Designing a nanobody against a Moraxella plasmid stabilization protein

Target, plasmid stabilization protein from Moraxella: MSFQITVLSSAWDDLKSLLEFYDKVSSDQILIDRIADYVMQSIETLQTFPERHVVAFYRYESPIYKMILTRFPILIYYFIDHRYHTVVVAQIRHAKENPQTARRLFGVED

Starting nanobody, numbered sequentially along the chain: QVQLVESGGGLVQAGGSLRLSCAASERTFRLYVMGWFRQAPGKEREFVAAINWNGGSTDYADSVKGRFTISRDNNKNTISLQMNSLKPEDTAVYYCAAANPIGLTYGPEDYDHWGQGTQVTVSS

Folding the sequences together gives this model.
């Protein structure tokens, strides 16, 4: 069945920061709107088969999944709370960022 | 934080129409589920209408279905509530609100950001 999706405040803040970054670099409102729509549409796809994406790393033996967006270089990190049939989107990062940043923000040692 | 400001309230005769607007302060407005709520004197705040982030889904309280239409313009960072065939029982302070879950939500506790409200008064 379809999963529910929760987007944590950390992921919302990440997305706001990402859009601000692209705005500062491009000043192109149409581009910013397209990035926002693309990320939201991509997150909605996690309602079905969310385990299809690669496991980026483990946190206390629980997998942290990474959805790699190709139209814009964006990574969406999430986990699945099986107790509530819910996908929890926790971080949204630019693909050029140091991957250790995502691990650190989840509290995983390098 | 998103800031929300309602406008368009006023006094109108029964059977008349009003259009409420809610302006949002942030570009990230397009990410939010948006809702309208209302509160009449001595009553609890009640759900009126909601719209998902891209406008693809809407829902309404039974008491307003067929009379009210929620819409959004993500280019202008606004939502609107077109209110037709107004009745005295529609008299209330109307609030716009924003939530960040994927999918429509109906409880006031699910909404994280609220406007200050605009008064709608429908005279008989």
């Amino acid at each position: 069945m379809s999963f529910q999706i929760t987007v944590l405040s950390s992921a919302w803040d990440d997305l706001k920061s990402l859009l601000e970054f692209y705005d500062k670099v491009s000043s192109d409102q149409i581009l910013i709107d397209r990035i926002a729509d693309y990320v939201m549409q991509s997150i909605e796809t996690l309602q079905t088969f969310p385990e299809r994406h690669v496991v980026a790393f483990y946190r206390y033996e629980s997998p942290i999944y990474k959805m790699i967006l190709t139209r814009f270089p964006i990574l969406i990190y999430y986990f699945i709370d099986h107790r509530y049939h819910t996908v929890v989107v926790a971080q949204i990062r630019h693909a050029k960022e140091n991957p250790q940043t995502a691990r650190r923000l989840f509290g995983v040692e390098d | 934080q998103v800031q929300l400001v309602e406008s368009g309230g006023g006094l109108v005769q029964a059977g008349g129409s009003l259009r409420l607007s809610c302006a949002a302060s942030e570009r990230t407005f397009r990410l939010y589920v948006m809702g309208w709520f209302r509160q009449a004197p001595g009553k609890e705040r009640e759900f009126v209408a909601a719209i998902n982030w891209n406008g693809g889904s809407t829902d309404y309280a039974d008491s307003v279905k067929g009379r009210f239409t929620i819409s959004r313009d993500n280019n202008k960072n606004t939502i609107s509530l077109q209110m037709n065939s107004l009745k005295p029982e529609d008299t209330a302070v109307y609030y716009c609100a924003a939530a960040n879950p994927i999918g429509l939500t109906y409880g006031p506790e699910d909404y994280d950001h609220w406007g200050q409200g605009t008064q709608v008064t429908v005279s008989s």

Every structure and outcome here reflects a computed view of the interface, and none was measured in a laboratory.

1. Basically, A99I pushed predicted binding downward from the starting design, which remained the running best. The binder's A99, in CDR3, had no steady contact with the target, and with isoleucine there the complex could not be placed reliably. No lost contact of A99 explains this, though a bulkier, branched side chain may have disturbed the base of the loop.

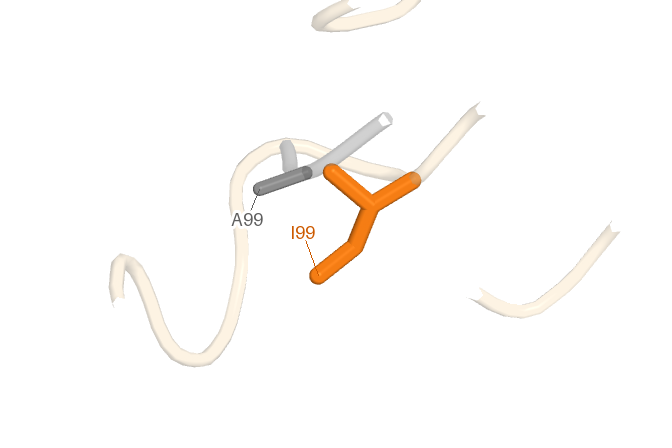
A99I, with no target residue close enough to draw; close-ups show the old side chain in gray, the new one in orange and target residues in blue. Each close-up shows one of several predicted models, with close polar atoms joined by dashes; a bond that most other predictions lack is treated as absent in the text.

2. For N100I, the predicted affinity marked a decline from the running best. The binder's N100, in CDR3, had rested against the target's W12 and formed a backbone hydrogen bond with it. The variant had no dependable docked position. Isoleucine might seem a good partner for an indole ring, but its branch next to the backbone may have been awkward in this loop.

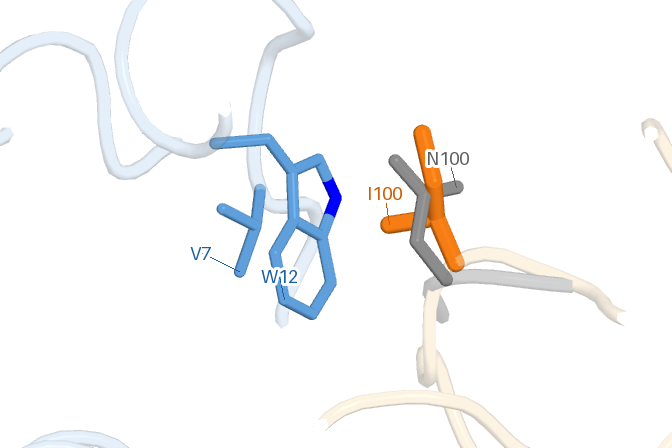
N100I laid onto the earlier design's pose, with target V7 and W12.

3. L31Y, when placed in the running best, shifted predicted binding unfavorably. The binder's L31, in CDR1, had nestled among the target's W12, L15 and M40, a hydrophobic patch on its helices. With tyrosine, the binding arrangement became uncertain. The likely difficulty was a larger, rigid ring in a space suited to leucine.

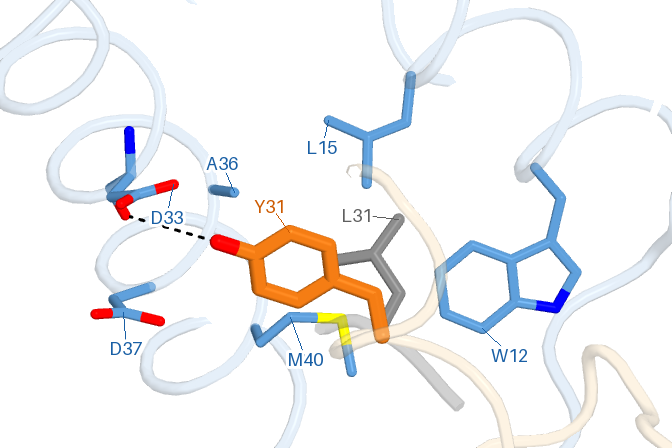
L31Y with target W12, L15, D33, A36, D37 and M40.

4. The complex between the target and the R27P/N100E variant was predicted to be less tight than that of the running best. The binder's R27, in CDR1, had lain against the target's D23 in a salt bridge and hydrogen-bonded to Q29, polar interactions that proline cannot supply. Glutamate at 100 put a negative charge where asparagine had met the target's W12. No reliable pose emerged, and either edit could have been responsible.

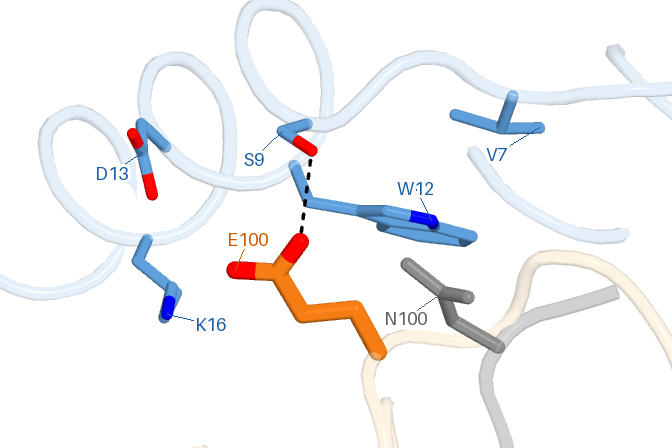
The N100E edit with target V7, S9, W12, D13 and K16.

5. R27D/Y32N rendered the binder less sticky toward the target in the prediction, and left its placement unresolved. Aspartate reversed the charge facing the target's D23, plausibly turning attraction into repulsion. Elsewhere in CDR1, Y32 had hydrogen-bonded to the target's K16, which the shorter asparagine might not reach. The effects of the two edits could not be separated.

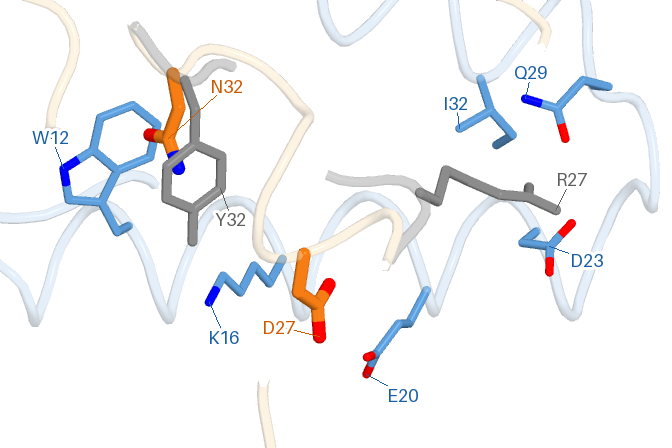
R27D/Y32N laid onto the earlier design's pose, with target residues including K16, D23 and Q29.

6. The L31W variant was expected to bind the target less tightly than the running best. Leucine's fit against the target's W12, L15 and M40 gave way to a complex with no well-defined geometry. Tryptophan offers ample nonpolar surface, so this result, together with L31Y, suggested that size and shape mattered here as well as hydrophobicity.

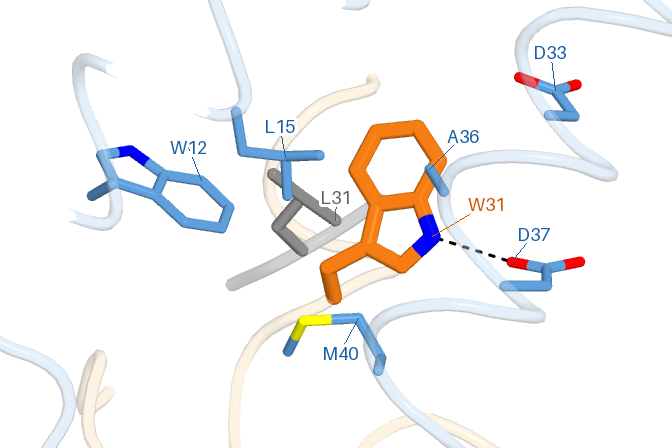
L31W with target W12, L15, D33, A36, D37 and M40.

7. R30S pushed predicted binding downward. The binder's R30, in CDR1, had stretched over D33 and A36 on a target helix and formed salt bridges with D33 and D37. The serine variant could not be docked with confidence. Short and neutral, serine presumably replaced neither the packing of arginine's long stem nor the charge at its tip.

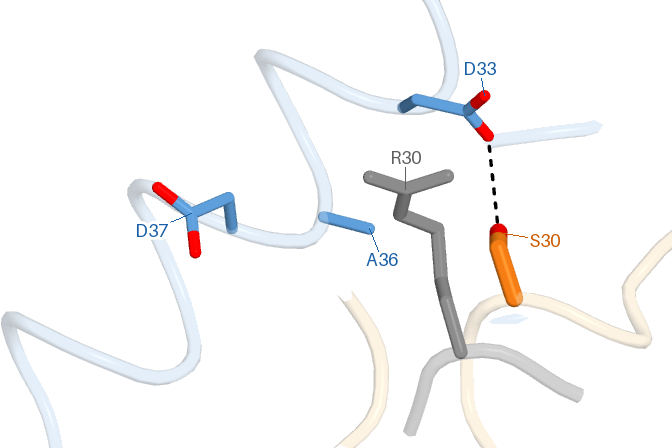
R30S with target D33, A36 and D37.

8. With W53L, computed affinity declined from the running best. The binder's W53, in CDR2, had covered the target's D37, M40, Q41 and E44 and hydrogen-bonded to E44. The leucine variant gave no trustworthy pose. An indole provides both a broad face and an NH donor, and leucine, smaller and wholly nonpolar, probably could not serve this mixed surface.

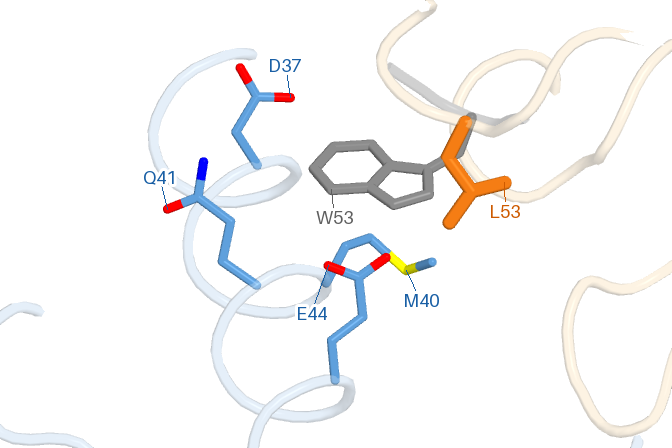
W53L laid onto the earlier design's pose, with target D37, M40, Q41 and E44.

9. P101N, when placed in the running best, shifted predicted binding favorably by a large margin, and the variant became the new running best. In CDR3, P101 had made no steady target contact, and N101 only grazed the target's W12. The binder's R27 gained packing against Q29, while L31 lost its packing on W12 and N100 lost its backbone hydrogen bond to that residue. These changes hardly explain so large a gain. Removing proline's backbone constraint may have let the loop settle better.

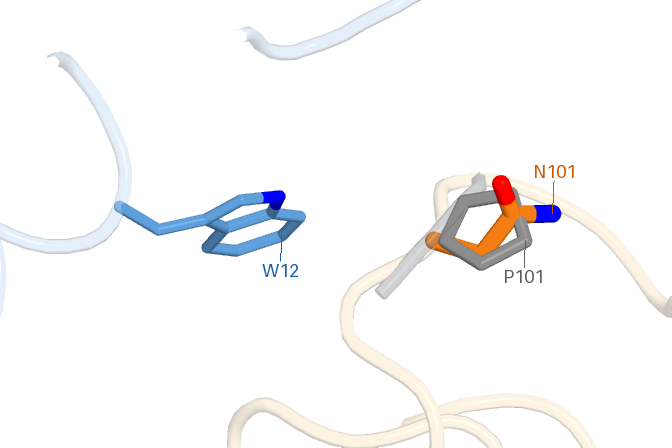
P101N with target W12.

10. The complex of the target with the L31F/N52G variant was modelled as far less tight than that of the running best. The binder's L31 had by then been lying against the target's L15, K16 and M40, while N52, in CDR2, only brushed E44. The variant's position on the target was uncertain. Another aromatic at 31 fitted the idea of crowding, but glycine could also have loosened CDR2, so neither edit could be singled out.

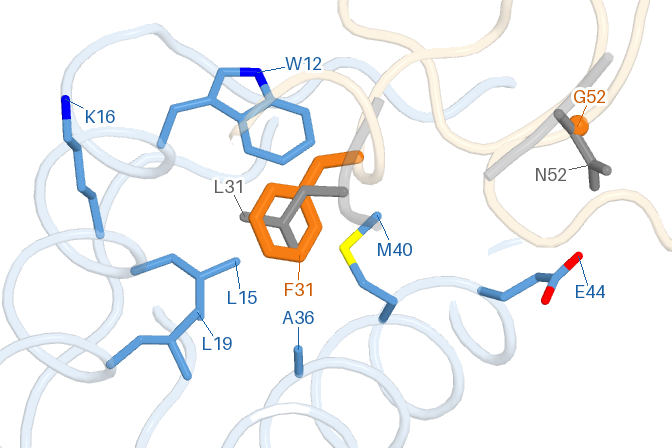
L31F/N52G with target residues including L15, K16, M40 and E44.

11. V33T rendered the binder much less sticky toward the target in the prediction, and was not kept. Neither valine nor threonine at this CDR1 position touched the target steadily, although the binder's R30 lost its packing on the target's A36. Threonine resembles valine with a hydroxyl in place of a methyl group. The effect was presumably indirect, and the contacts do not account for its size.

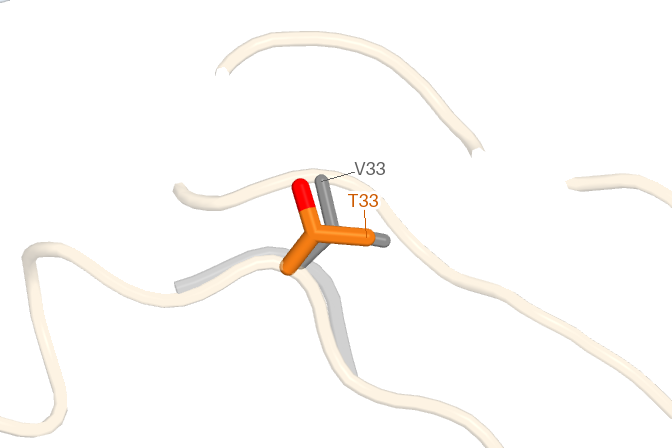
V33T, with no target residue close enough to draw.

12. The V33T/N100L variant was predicted to bind the target more tightly than the running best and took its place, carrying both edits forward alongside P101N. The binder's T33 still made no steady contact, L100 lay against the target's W12 as asparagine had, and R27 lost its packing on Q29. Since V33T alone had done badly, the gain pointed to N100L, at least in the presence of T33. Leucine probably offered the indole a better nonpolar partner without branching beside the backbone. N100L was not tried without V33T.

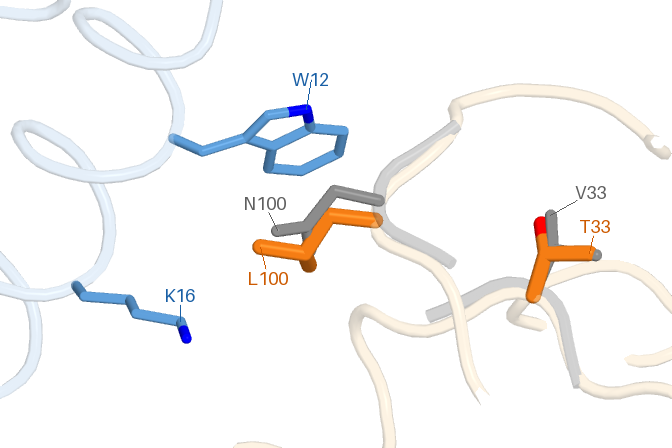
V33T/N100L with target W12 and K16.

13. Basically, Y106R left predicted binding about where it was, and the running best kept its tyrosine. Neither side chain at this CDR3 position made steady contact with the target. Exchanging an aromatic ring for a positive charge probably mattered little because the position lay outside the interface.

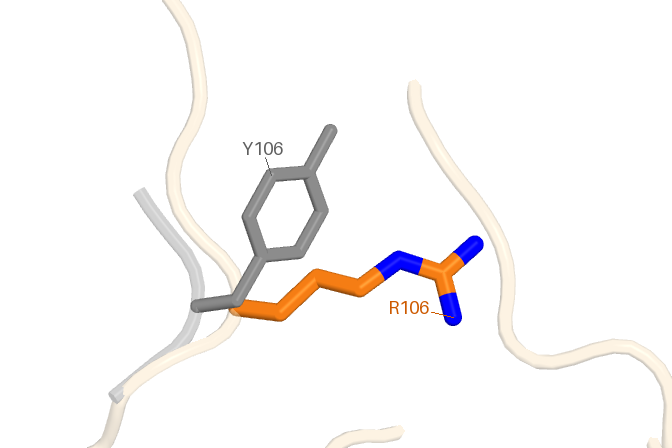
Y106R, with no target residue close enough to draw.

14. For L100I, the predicted affinity showed a steep decline from the running best. Leucine had packed only on the target's W12, whereas isoleucine touched S9 as well and formed a backbone hydrogen bond to W12. The binder's R27 also regained packing on Q29, and L31 on W12. These added contacts do not explain the decline, and they show that touching more of the target need not improve a design. As with N100I, branching next to the backbone may have strained the loop.

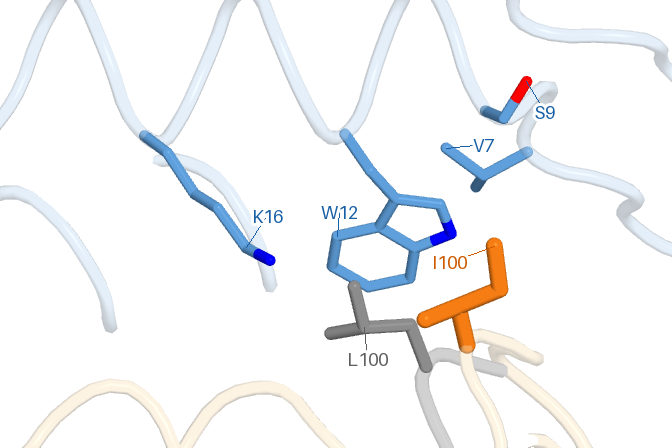
L100I with target V7, S9, W12 and K16.

15. R30K/Y32L, when placed in the running best, shifted predicted binding very unfavorably. The binder's K30 kept the salt bridge to the target's D33, but lacked arginine's bridge to D37 and its packing on D33 and A36. L32 leaned on the target's W12 and gave up tyrosine's hydrogen bond to K16. Elsewhere in the binder, E26 gained a salt bridge with K16, T28 packed against K16, and L31 met W12, all without rescuing the variant. Lysine's compact amine may span neighboring aspartates less well than arginine's broad guanidinium, but the loss could also have come from Y32L.

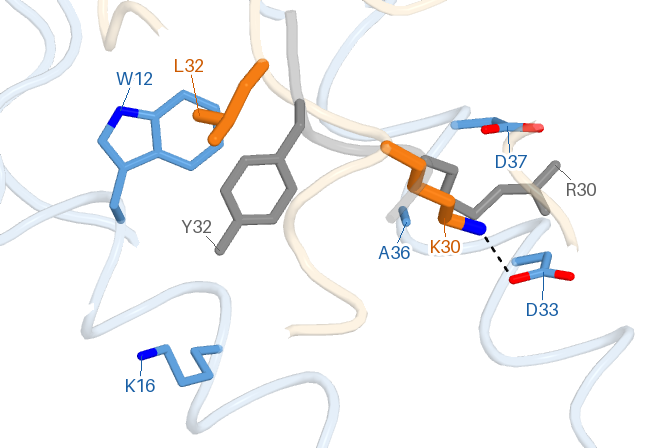
R30K/Y32L with target W12, K16, D33, A36 and D37.

16. The complex between the target and the Y32E/L100M variant was computed to be far less tight than that of the running best. The binder's Y32 had hydrogen-bonded to the target's K16, and L100 had rested on W12. In principle, glutamate could pair with lysine and methionine could pack on an indole, yet no convincing pose was found. Losing tyrosine's ring and reach, or leucine's compact shape, may have been the cause.

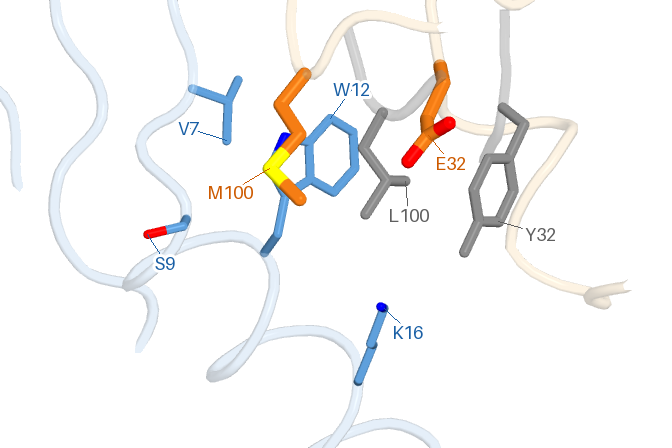
Y32E/L100M with target V7, S9, W12 and K16.

17. R30L/L100Y rendered the binder far less sticky toward the target in the prediction, with no reliable placement. Leucine at 30 could not reproduce arginine's salt bridges to the target's D33 and D37, echoing R30S. Tyrosine at 100 may have been too bulky for the space leucine had occupied beside the target's W12. The share of each edit remained unknown.

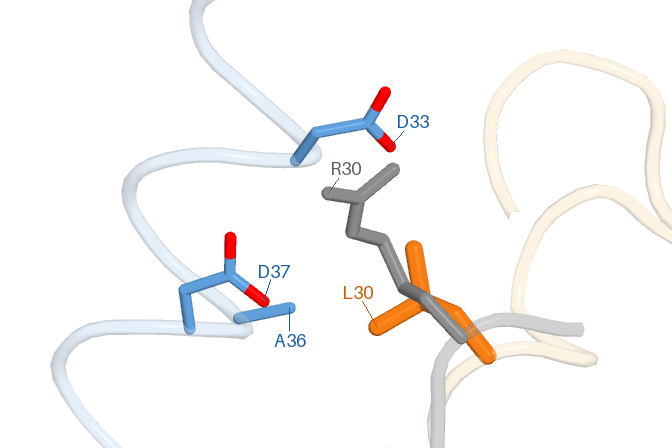
The R30L edit with target D33, A36 and D37.

The best design overall was the twelfth variant, which carried V33T, N100L and P101N. It was predicted to bind far better than the starting design, with a confidently modelled interface.

Final sequence: QVQLVESGGGLVQAGGSLRLSCAASERTFRLYTMGWFRQAPGKEREFVAAINWNGGSTDYADSVKGRFTISRDNNKNTISLQMNSLKPEDTAVYYCAAALNIGLTYGPEDYDHWGQGTQVTVSS

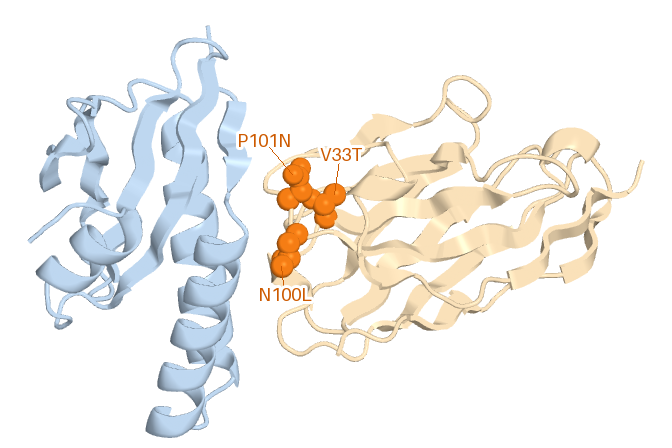
The whole final complex, with the target in pale blue, the binder in pale orange and the side chains that differ from the start as orange spheres.

For this target, the predictions favored a hydrophobic center with polar and charged partners around it. At the center, the binder's L31 met the target's L15 and M40, L100 lay on W12, and I102 packed against I5 on a strand and the helical M40, I43 and E44, although I102 was never varied. The binder's W53 supplied a broad ring over the target's D37, M40, Q41 and E44, with a hydrogen bond to E44.

Around that center, the predictions favored arginine at binder position 30 for the target's D33 and D37, arginine at 27 for D23 and Q29, and tyrosine at 32 for K16. The evidence for R27 and Y32 was less direct, since they were changed only in paired edits. Asparagine in place of proline at 101 gave the large predicted gain despite scarcely touching the target. T33 came along with L100 and had no demonstrated merit of its own, while position 106 tolerated arginine.

The predictions argued against aromatic rings at binder position 31, isoleucine at 99 or 100, and giving up R30 or W53. They favored side chains of the right shape and charge over designs that simply made more contacts.